Student: The target is small ribosomal subunit protein eS24 from Methanococcus aeolicus.

Target sequence: MEIKITSDRANPLLHRREVKFIANYDGTTPSVNEIKMKITAMLNADKSLTIVDSICQEYGNTESLGYVKIYDDEKSMNLFEKKSVLEKNKIEEAETTEEDGE

Starting minibinder: SNYMLYLEALKQVLEEQGTAPGRRYKRKLERKAEGVRTNRDLVAVLKEILAEIEADEPDEDIEKVARIFKFFIRTVEAEMAQ

In silico complex, binder last:
């Protein structure tokens, strides 16, 4: 998986760094954890303070458009992030296998 | 001026909530902020809107918007106290 940063902006009033990127990969769409690992390594950032806000897969291609927010601290992250986004990041990080059924 | 930076950041986070209250209070903020020229003006407007938010029928989304407004009020007031 290769990541190209398309935008990297500091937002000090929201206590975060705002990063947009393109991910190119072979096969299935990368997990939230894989994206966090790559992005945090590239940017020397704390994985526990990194929120993958959205991943938009391009149809027919092995390319996704992504947006991550890297917070200064947990307090700011919990204040500004919607619970559903926080939960999505937890659930996707915890799951490593496909679920059977519906 | 710093008030414009606070105003833009608050509008951004309200939009990011992706909720009806976030959109409603962002629009209200935009209308009421037309006359703001100072941090003092901004705090007055934010407190007025916060009173409306707290009078709204409570739910998780409304309470989140209130916490965000409270954060910005405290932040701007702290700068004013310098």
């Amino acid at each position: 998986m290769e990541i190209k940063i398309t935008s990297d902006r500091a937002n000090p009033l929201l206590h975060r760094r705002e990063v947009k990127f393109i991910a190119n990969y072979d096969g299935t769409t990368p997990s939230v954890n894989e994206i966090k690992m790559k992005i945090t390594a590239m940017l020397n950032a704390d994985k526990s303070l990194t929120i993958v806000d959205s991943i938009c897969q391009e149809y027919g291609n092995t390319e996704s458009l992504g947006y991550v927010k890297i917070y200064d601290d947990e307090k700011s992250m919990n204040l500004f992030e919607k619970k559903s986004v926080l939960e999505k990041n937890k659930i996707e990080e915890a799951e490593t296998t496909e679920e059977d059924g519906e | 001026s710093n008030y414009m930076l606070y105003l833009e950041a608050l509008k951004q986070v309200l939009e990011e909530q992706g909720t009806a209250p976030g959109r409603r209070y962002k629009r209200k903020l935009e209308r009421k902020a037309e006359g703001v020229r100072t941090n003092r003006d901004l705090v007055a407007v934010l407190k007025e809107i916060l009173a409306e938010i707290e009078a709204d029928e409570p739910d998780e989304d409304i309470e989140k918007v209130a916490r965000i407004f409270k954060f910005f009020i405290r932040t701007v007031e702290a700068e004013m106290a310098q």

All structures and outcomes here are computed predictions, with no binding measurements behind them.

What does Val13Ala do in the binder's first helix?

Tutor: It is expected to help, and becomes the running best. Valine lies against the target's Leu14 and Phe80, whereas alanine touches only Phe80. Since less contact gives a better result, space may be tight here, with a lone methyl group letting the helix settle more comfortably.

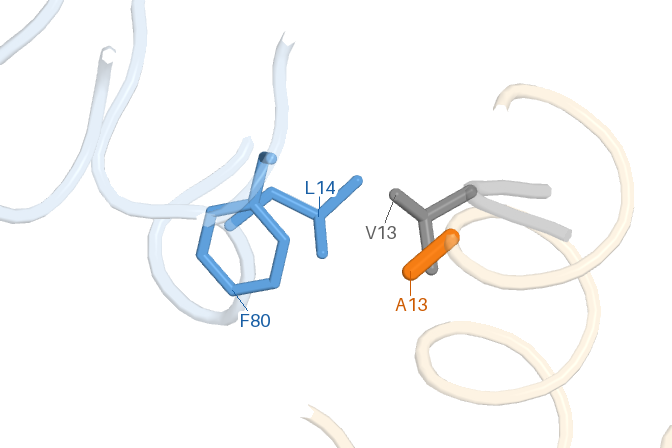
Val13Ala beside the target's Leu14 and Phe80, with the old side chain gray, the new one orange and target residues blue. Here and below, any dashes link polar atoms that lie close in one sampled model; the discussion ignores those that don't recur across predictions.

Student: How about Ala13Tyr+Ile68Leu, in the first and fourth helices?

Tutor: That pair is expected to hurt badly. Binder Ala13 and Ile68 rest on the target's Phe80 and Leu79 respectively, but the variant cannot be placed reliably on the target. Tyrosine may be too bulky, though this trial cannot separate the two changes.

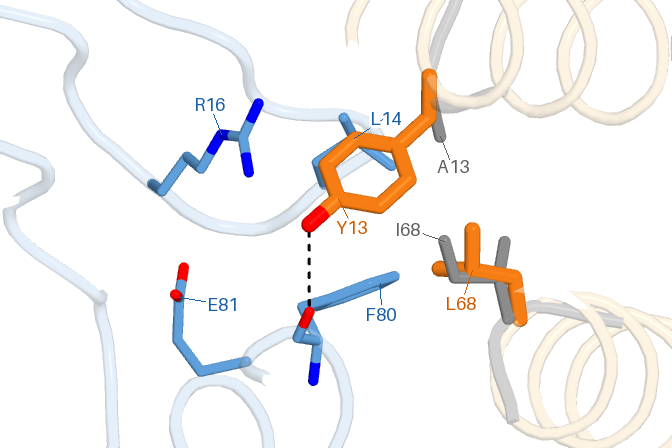
Ala13Tyr+Ile68Leu near the target's Leu14, Arg16, Phe80 and Glu81, with the old binder overlaid on the new pose.

Student: And Tyr6Ile, early in the first helix?

Tutor: No real difference is expected, so tyrosine stays. Either side chain covers the target's Leu13, suggesting that this greasy contact does not need a ring. Binder Gln12 loses its hydrogen bond to target Asn11 at no evident cost.

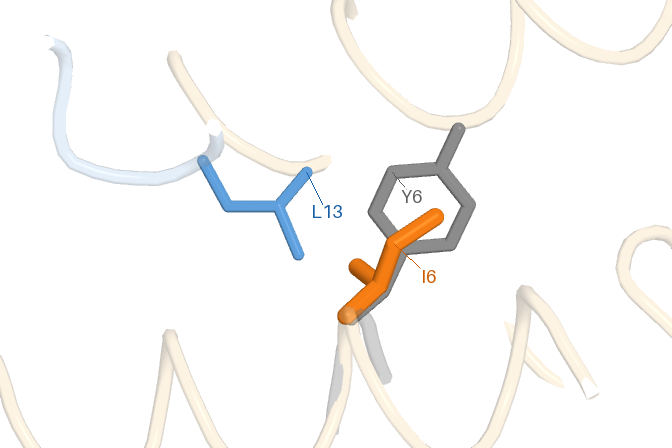
Tyr6Ile next to the target's Leu13.

Student: What happens with Gln12Leu, further along that helix?

Tutor: The prediction is about level, and glutamine remains. Leucine keeps the contact with target Leu14 but cannot hydrogen-bond to Asn11. Elsewhere, binder Glu16 gains a salt bridge to target Lys69, while binder Glu60 and Ile68 lose their links to target Lys83 and Leu79. These shifts may offset one another.

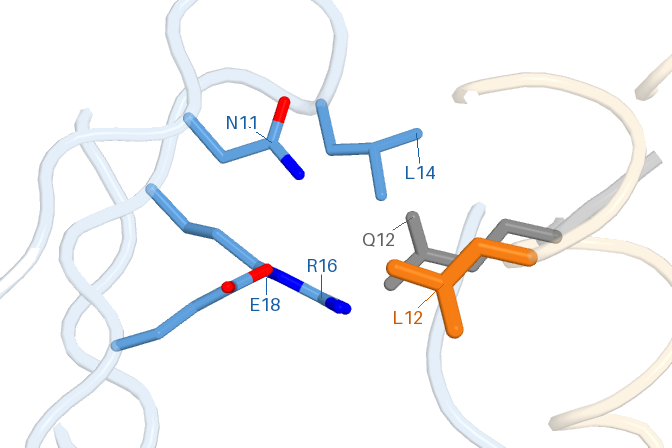
Gln12Leu among the target's Asn11, Leu14, Arg16 and Glu18.

Student: What about Phe71Trp in the fourth helix?

Tutor: It is expected to neither help nor hurt, and is not kept. Phenylalanine already meets the target's His15, Leu79 and Phe80. Tryptophan's larger ring also reaches target Lys75, so there seems to be room, but no reward for filling it.

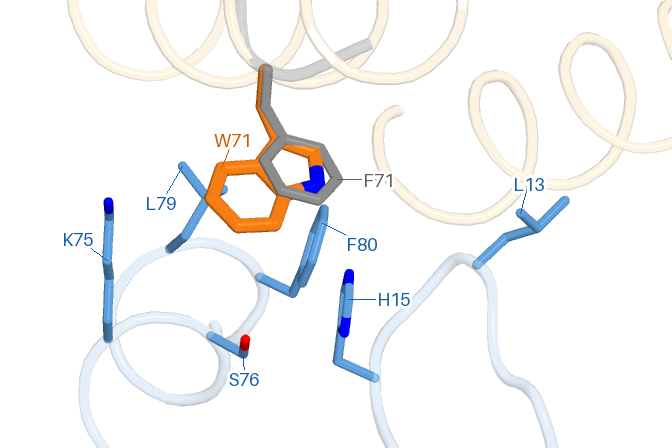
Phe71Trp with the target's His15, Lys75, Leu79 and Phe80.

Student: How does Ala13Leu fare?

Tutor: This change is expected to hurt, so alanine stays. Leucine adds target Leu14 to the existing Phe80 contact, much like the original valine. However, binder Gln12 loses hold of target Asn11 and Leu14, and binder Lys64 loses its hydrogen bond to the target's Leu79 backbone. Bulk here plausibly pushes neighboring contacts out of place.

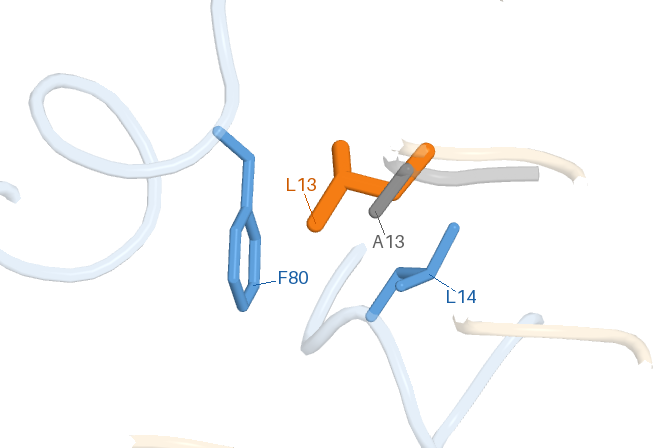
Ala13Leu beside the target's Leu14 and Phe80.

Student: And Phe71Leu?

Tutor: Predicted binding hardly moves, and the running best stands. Leucine retains target Phe80 but gives up His15 and Leu79. Binder Ile68 now touches that same Phe80, perhaps compensating, while polar links shift or disappear, including the salt bridge from binder Glu60 to target Lys83. A smaller hydrophobic side chain appears tolerable.

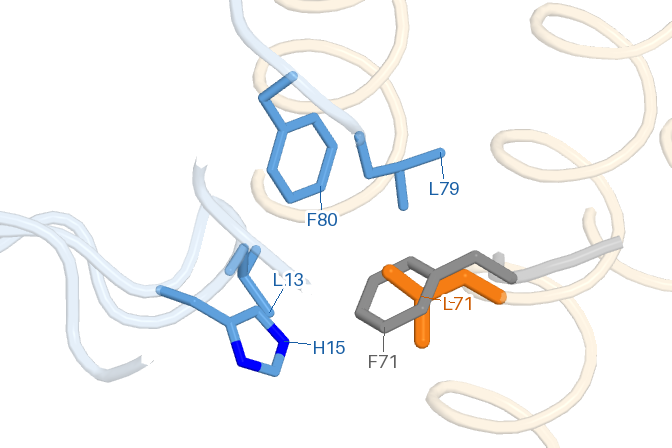
Phe71Leu with the target's Leu13, His15, Leu79 and Phe80.

Student: What does Ala9Met do in the first helix?

Tutor: It is expected to hurt and is dropped. Alanine sits against target Leu13, and methionine spans both Leu13 and Leu14. Despite some new contacts elsewhere, binder Gln12 and Lys64 suffer the same losses as with Ala13Leu. This looks like another close approach where a long side chain gets in the way.

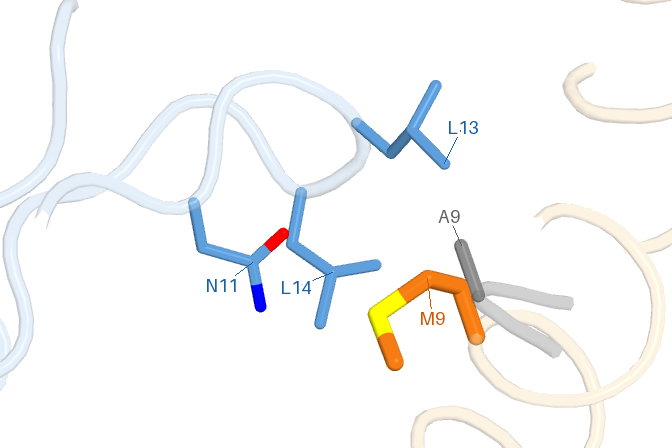
Ala9Met near the target's Asn11, Leu13 and Leu14.

Student: What comes of Gln12Leu+Glu60Val?

Tutor: Together they are expected to be neutral, and neither is carried forward. Leucine again keeps target Leu14 and loses Asn11. Valine, in the fourth helix, only grazes target Lys83, where glutamate makes a salt bridge. That bridge may be dispensable, or offset by the one binder Glu16 gains with target Lys69.

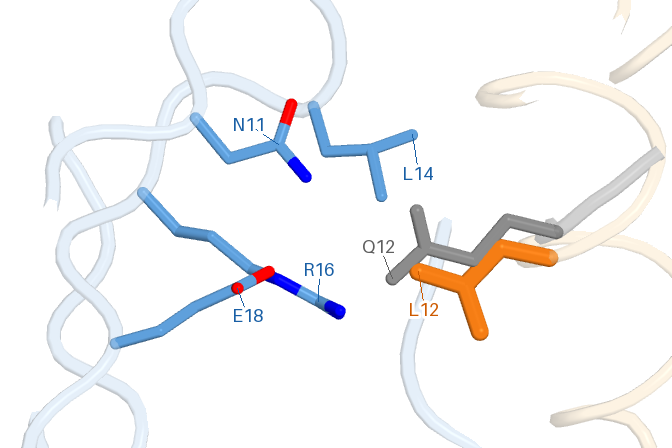
Gln12Leu with the target's Asn11, Leu14, Arg16 and Glu18.

Student: And Ile49Val in the third helix?

Tutor: Essentially no effect is predicted, so isoleucine stays. Neither residue makes lasting contact with the target, and the binder seems to tolerate losing a methyl group there.

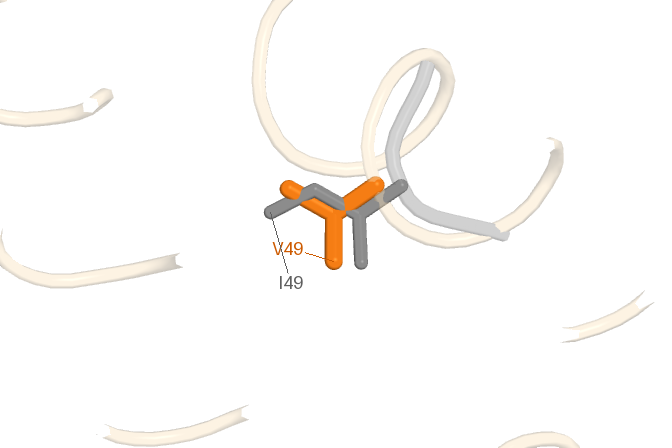
Ile49Val, with no target residue near enough to draw.

Student: How about Arg67Tyr in the fourth helix?

Tutor: That one is expected to hurt, and arginine remains. Both side chains merely brush target Leu79, and binder Lys64 gains a hydrogen bond to the target's Asn78 backbone. The contacts do not explain the decline.

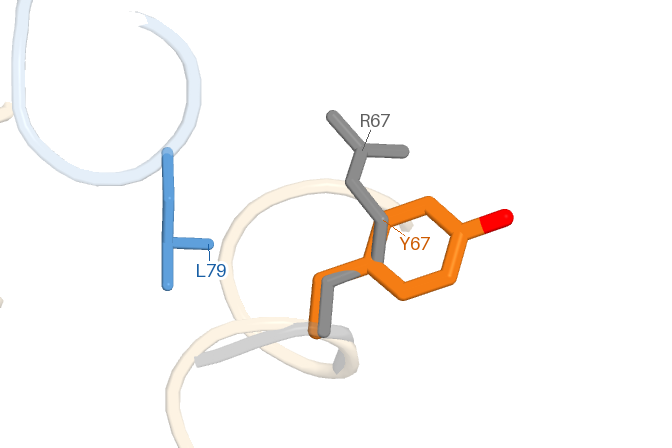
Arg67Tyr beside the target's Leu79.

Student: What about Arg67Ile+Phe71Ser?

Tutor: The combination is expected to hurt and is set aside. Isoleucine meets target Leu79 more fully than arginine does, and new polar links form elsewhere, but small, polar serine abandons the ring's contacts with target His15, Leu79 and Phe80. Uncovering that patch is a plausible cost, although removing the arginine could also matter, given the previous trial.

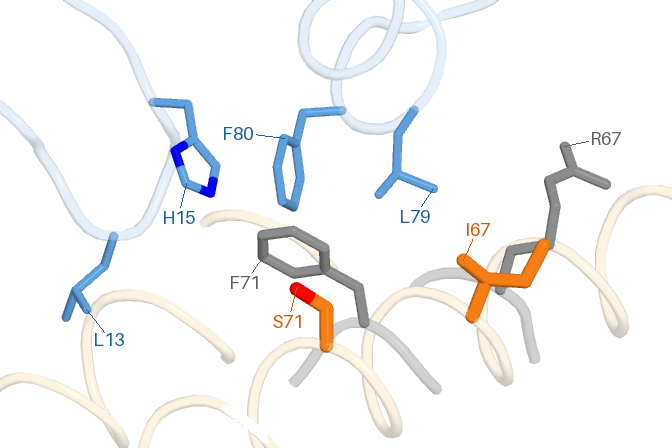
Arg67Ile+Phe71Ser with the target's Leu13, His15, Leu79 and Phe80.

Student: What does Tyr6Phe do?

Tutor: It comes out about even in the predictions, leaving tyrosine in place. Phenylalanine lies on target Leu13 just as tyrosine does, while binder Gln12 loses its bond to target Asn11. As with isoleucine, hydrophobic surface seems sufficient without the hydroxyl.

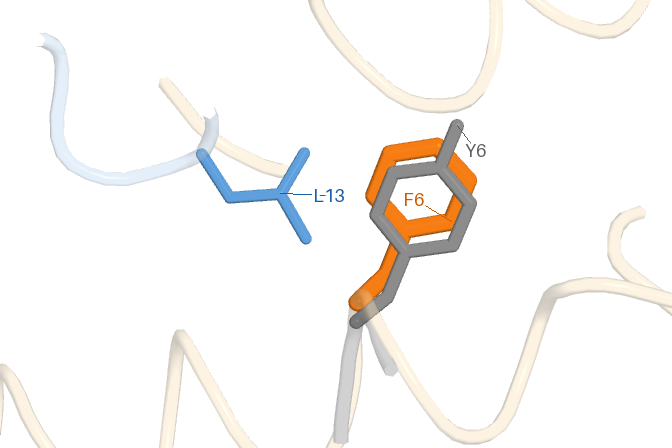
Tyr6Phe next to the target's Leu13.

Student: And Gly18Arg+Ala66Arg, in the loop after the first helix and in the fourth helix?

Tutor: This pair is expected to help, and both changes enter the running best. Where glycine has no stable partner, binder Arg18 forms a salt bridge with target Asp53, its long, positive side chain suiting the exposed carboxylate. Position 66 stays off the target either way. Binder Glu16 also gains target Lys69, and binder Lys64 trades packing against target Leu79 for a bond to the Asn78 backbone. The Asp53 bridge is a likely explanation, but this trial alone cannot assign credit.

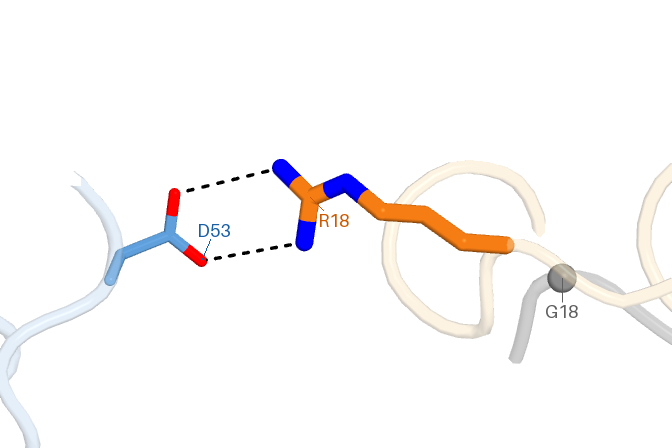
Gly18Arg with the target's Asp53.

Student: How does Gln17Gly fare, at the end of the first helix?

Tutor: It is expected to hurt, so glutamine is retained. Glutamine hydrogen-bonds to the backbone of target Phe80, whereas glycine has no side chain and only skims target Lys82. Binder Ala9 and Glu60 also lose packing against target Leu14 and Lys83. The missing bond and glycine's tendency to loosen helices could both contribute.

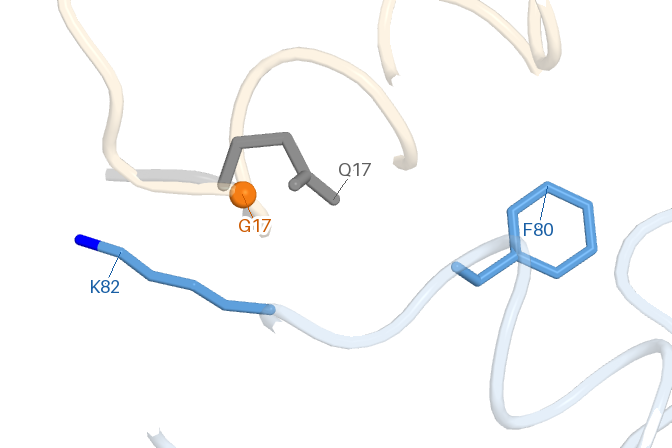
Gln17Gly near the target's Phe80 and Lys82.

Student: What about Phe71Tyr?

Tutor: It is expected to help slightly, and joins the running best. The ring keeps its contacts with target His15, Leu79 and Phe80, and tyrosine adds hydrogen bonds to His15 and the target's Leu13 backbone. Its hydroxyl seems to suit the polar rim of this patch. Binder Phe72 slips off target Phe80, and binder Glu16 comes near the similarly charged target Asp53, which may limit the gain.

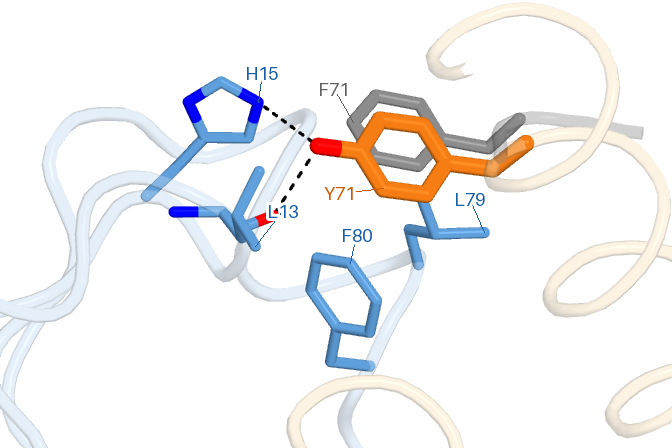
Phe71Tyr with the target's Leu13, His15, Leu79 and Phe80.

Student: And Asn2Ser+Glu15Asp, in the opening loop and first helix?

Tutor: Little change is expected, and neither is adopted. Neither position engages the target steadily before or after. Binder Thr19 loses contact with target Lys82 without an apparent penalty.

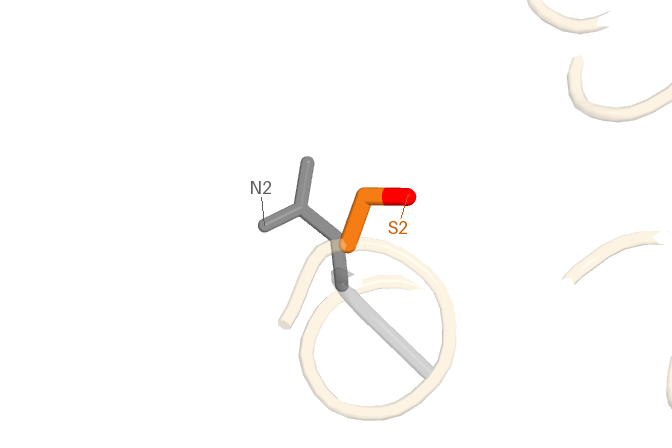
Asn2Ser, with no target residue close enough to show.

Student: What does Glu15Asp do alone?

Tutor: It too is predicted to be neutral, so glutamate stays. The side chain shortens but keeps its charge, and neither version has a steady partner on the target.

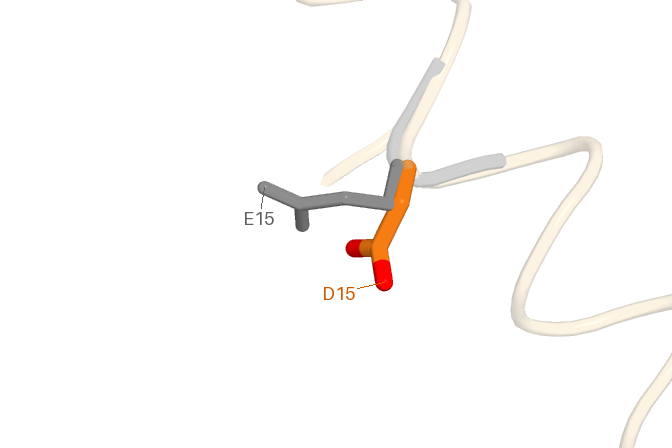
Glu15Asp, with no target residue within drawing range.

Student: What happens with Arg18Gly?

Tutor: The reversal is expected to hurt, so arginine stays. Glycine loses the salt bridge to target Asp53, and binder Thr19 leaves target Lys82. Binder Ile68 regains target Leu79 and binder Glu16 no longer sits near Asp53, but apparently neither makes up for it. Because binder Arg66 is still present, this trial isolates a contribution from Arg18.

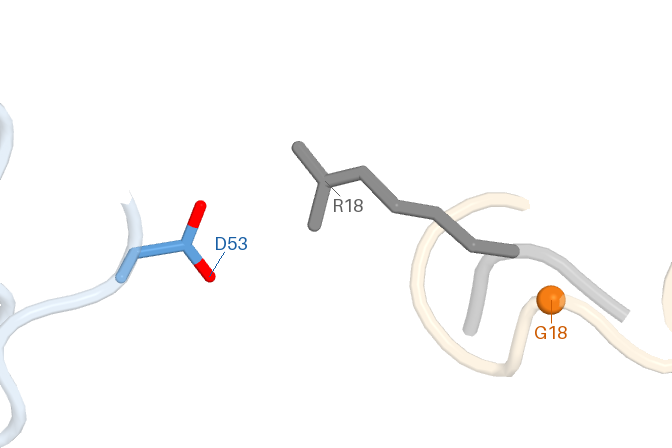
Arg18Gly with the target's Asp53.

Student: Which design is best overall?

Tutor: The one carrying Val13Ala+Gly18Arg+Ala66Arg+Phe71Tyr. Together these changes are expected to help greatly relative to the start, and the interface is predicted with confidence. Ala66Arg comes along without evidence of a benefit of its own.

Final sequence: SNYMLYLEALKQALEEQRTAPGRRYKRKLERKAEGVRTNRDLVAVLKEILAEIEADEPDEDIEKVRRIFKYFIRTVEAEMAQ

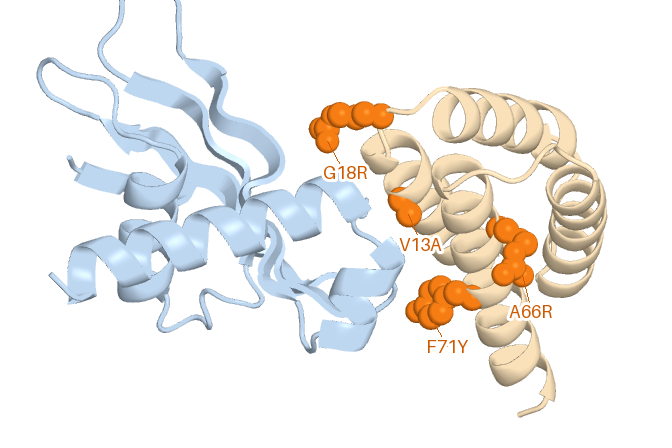
The whole final complex, with the target pale blue, the binder pale orange and side chains that differ from the start as orange spheres.

Student: So what does this target want from a binder?

Tutor: The predictions favor a close hydrophobic fit of the binder's first and fourth helices over the target's Leu13, Leu14, Leu79 and Phe80. Alanine is preferred at binder positions 9 and 13, while position 6 accepts tyrosine, phenylalanine or isoleucine. Position 71 tolerates several sizable hydrophobic residues, with a slight edge for tyrosine, which can both pack and hydrogen-bond.

Around that patch, they favor binder Gln17 reaching the target's Phe80 backbone and binder Arg18 pairing with target Asp53. In the final model, binder Glu16 also pairs with target Arg16 and Lys69, and binder Lys64 bonds to the target's backbone, though no trial varies either. Binder Gln12 and Glu60 look more replaceable.

The predictions argue against extra bulk at binder positions 9 and 13, glycine at 17 or 18, tyrosine at 67, and Arg67Ile+Phe71Ser. Conservative swaps away from the interface are expected to do little.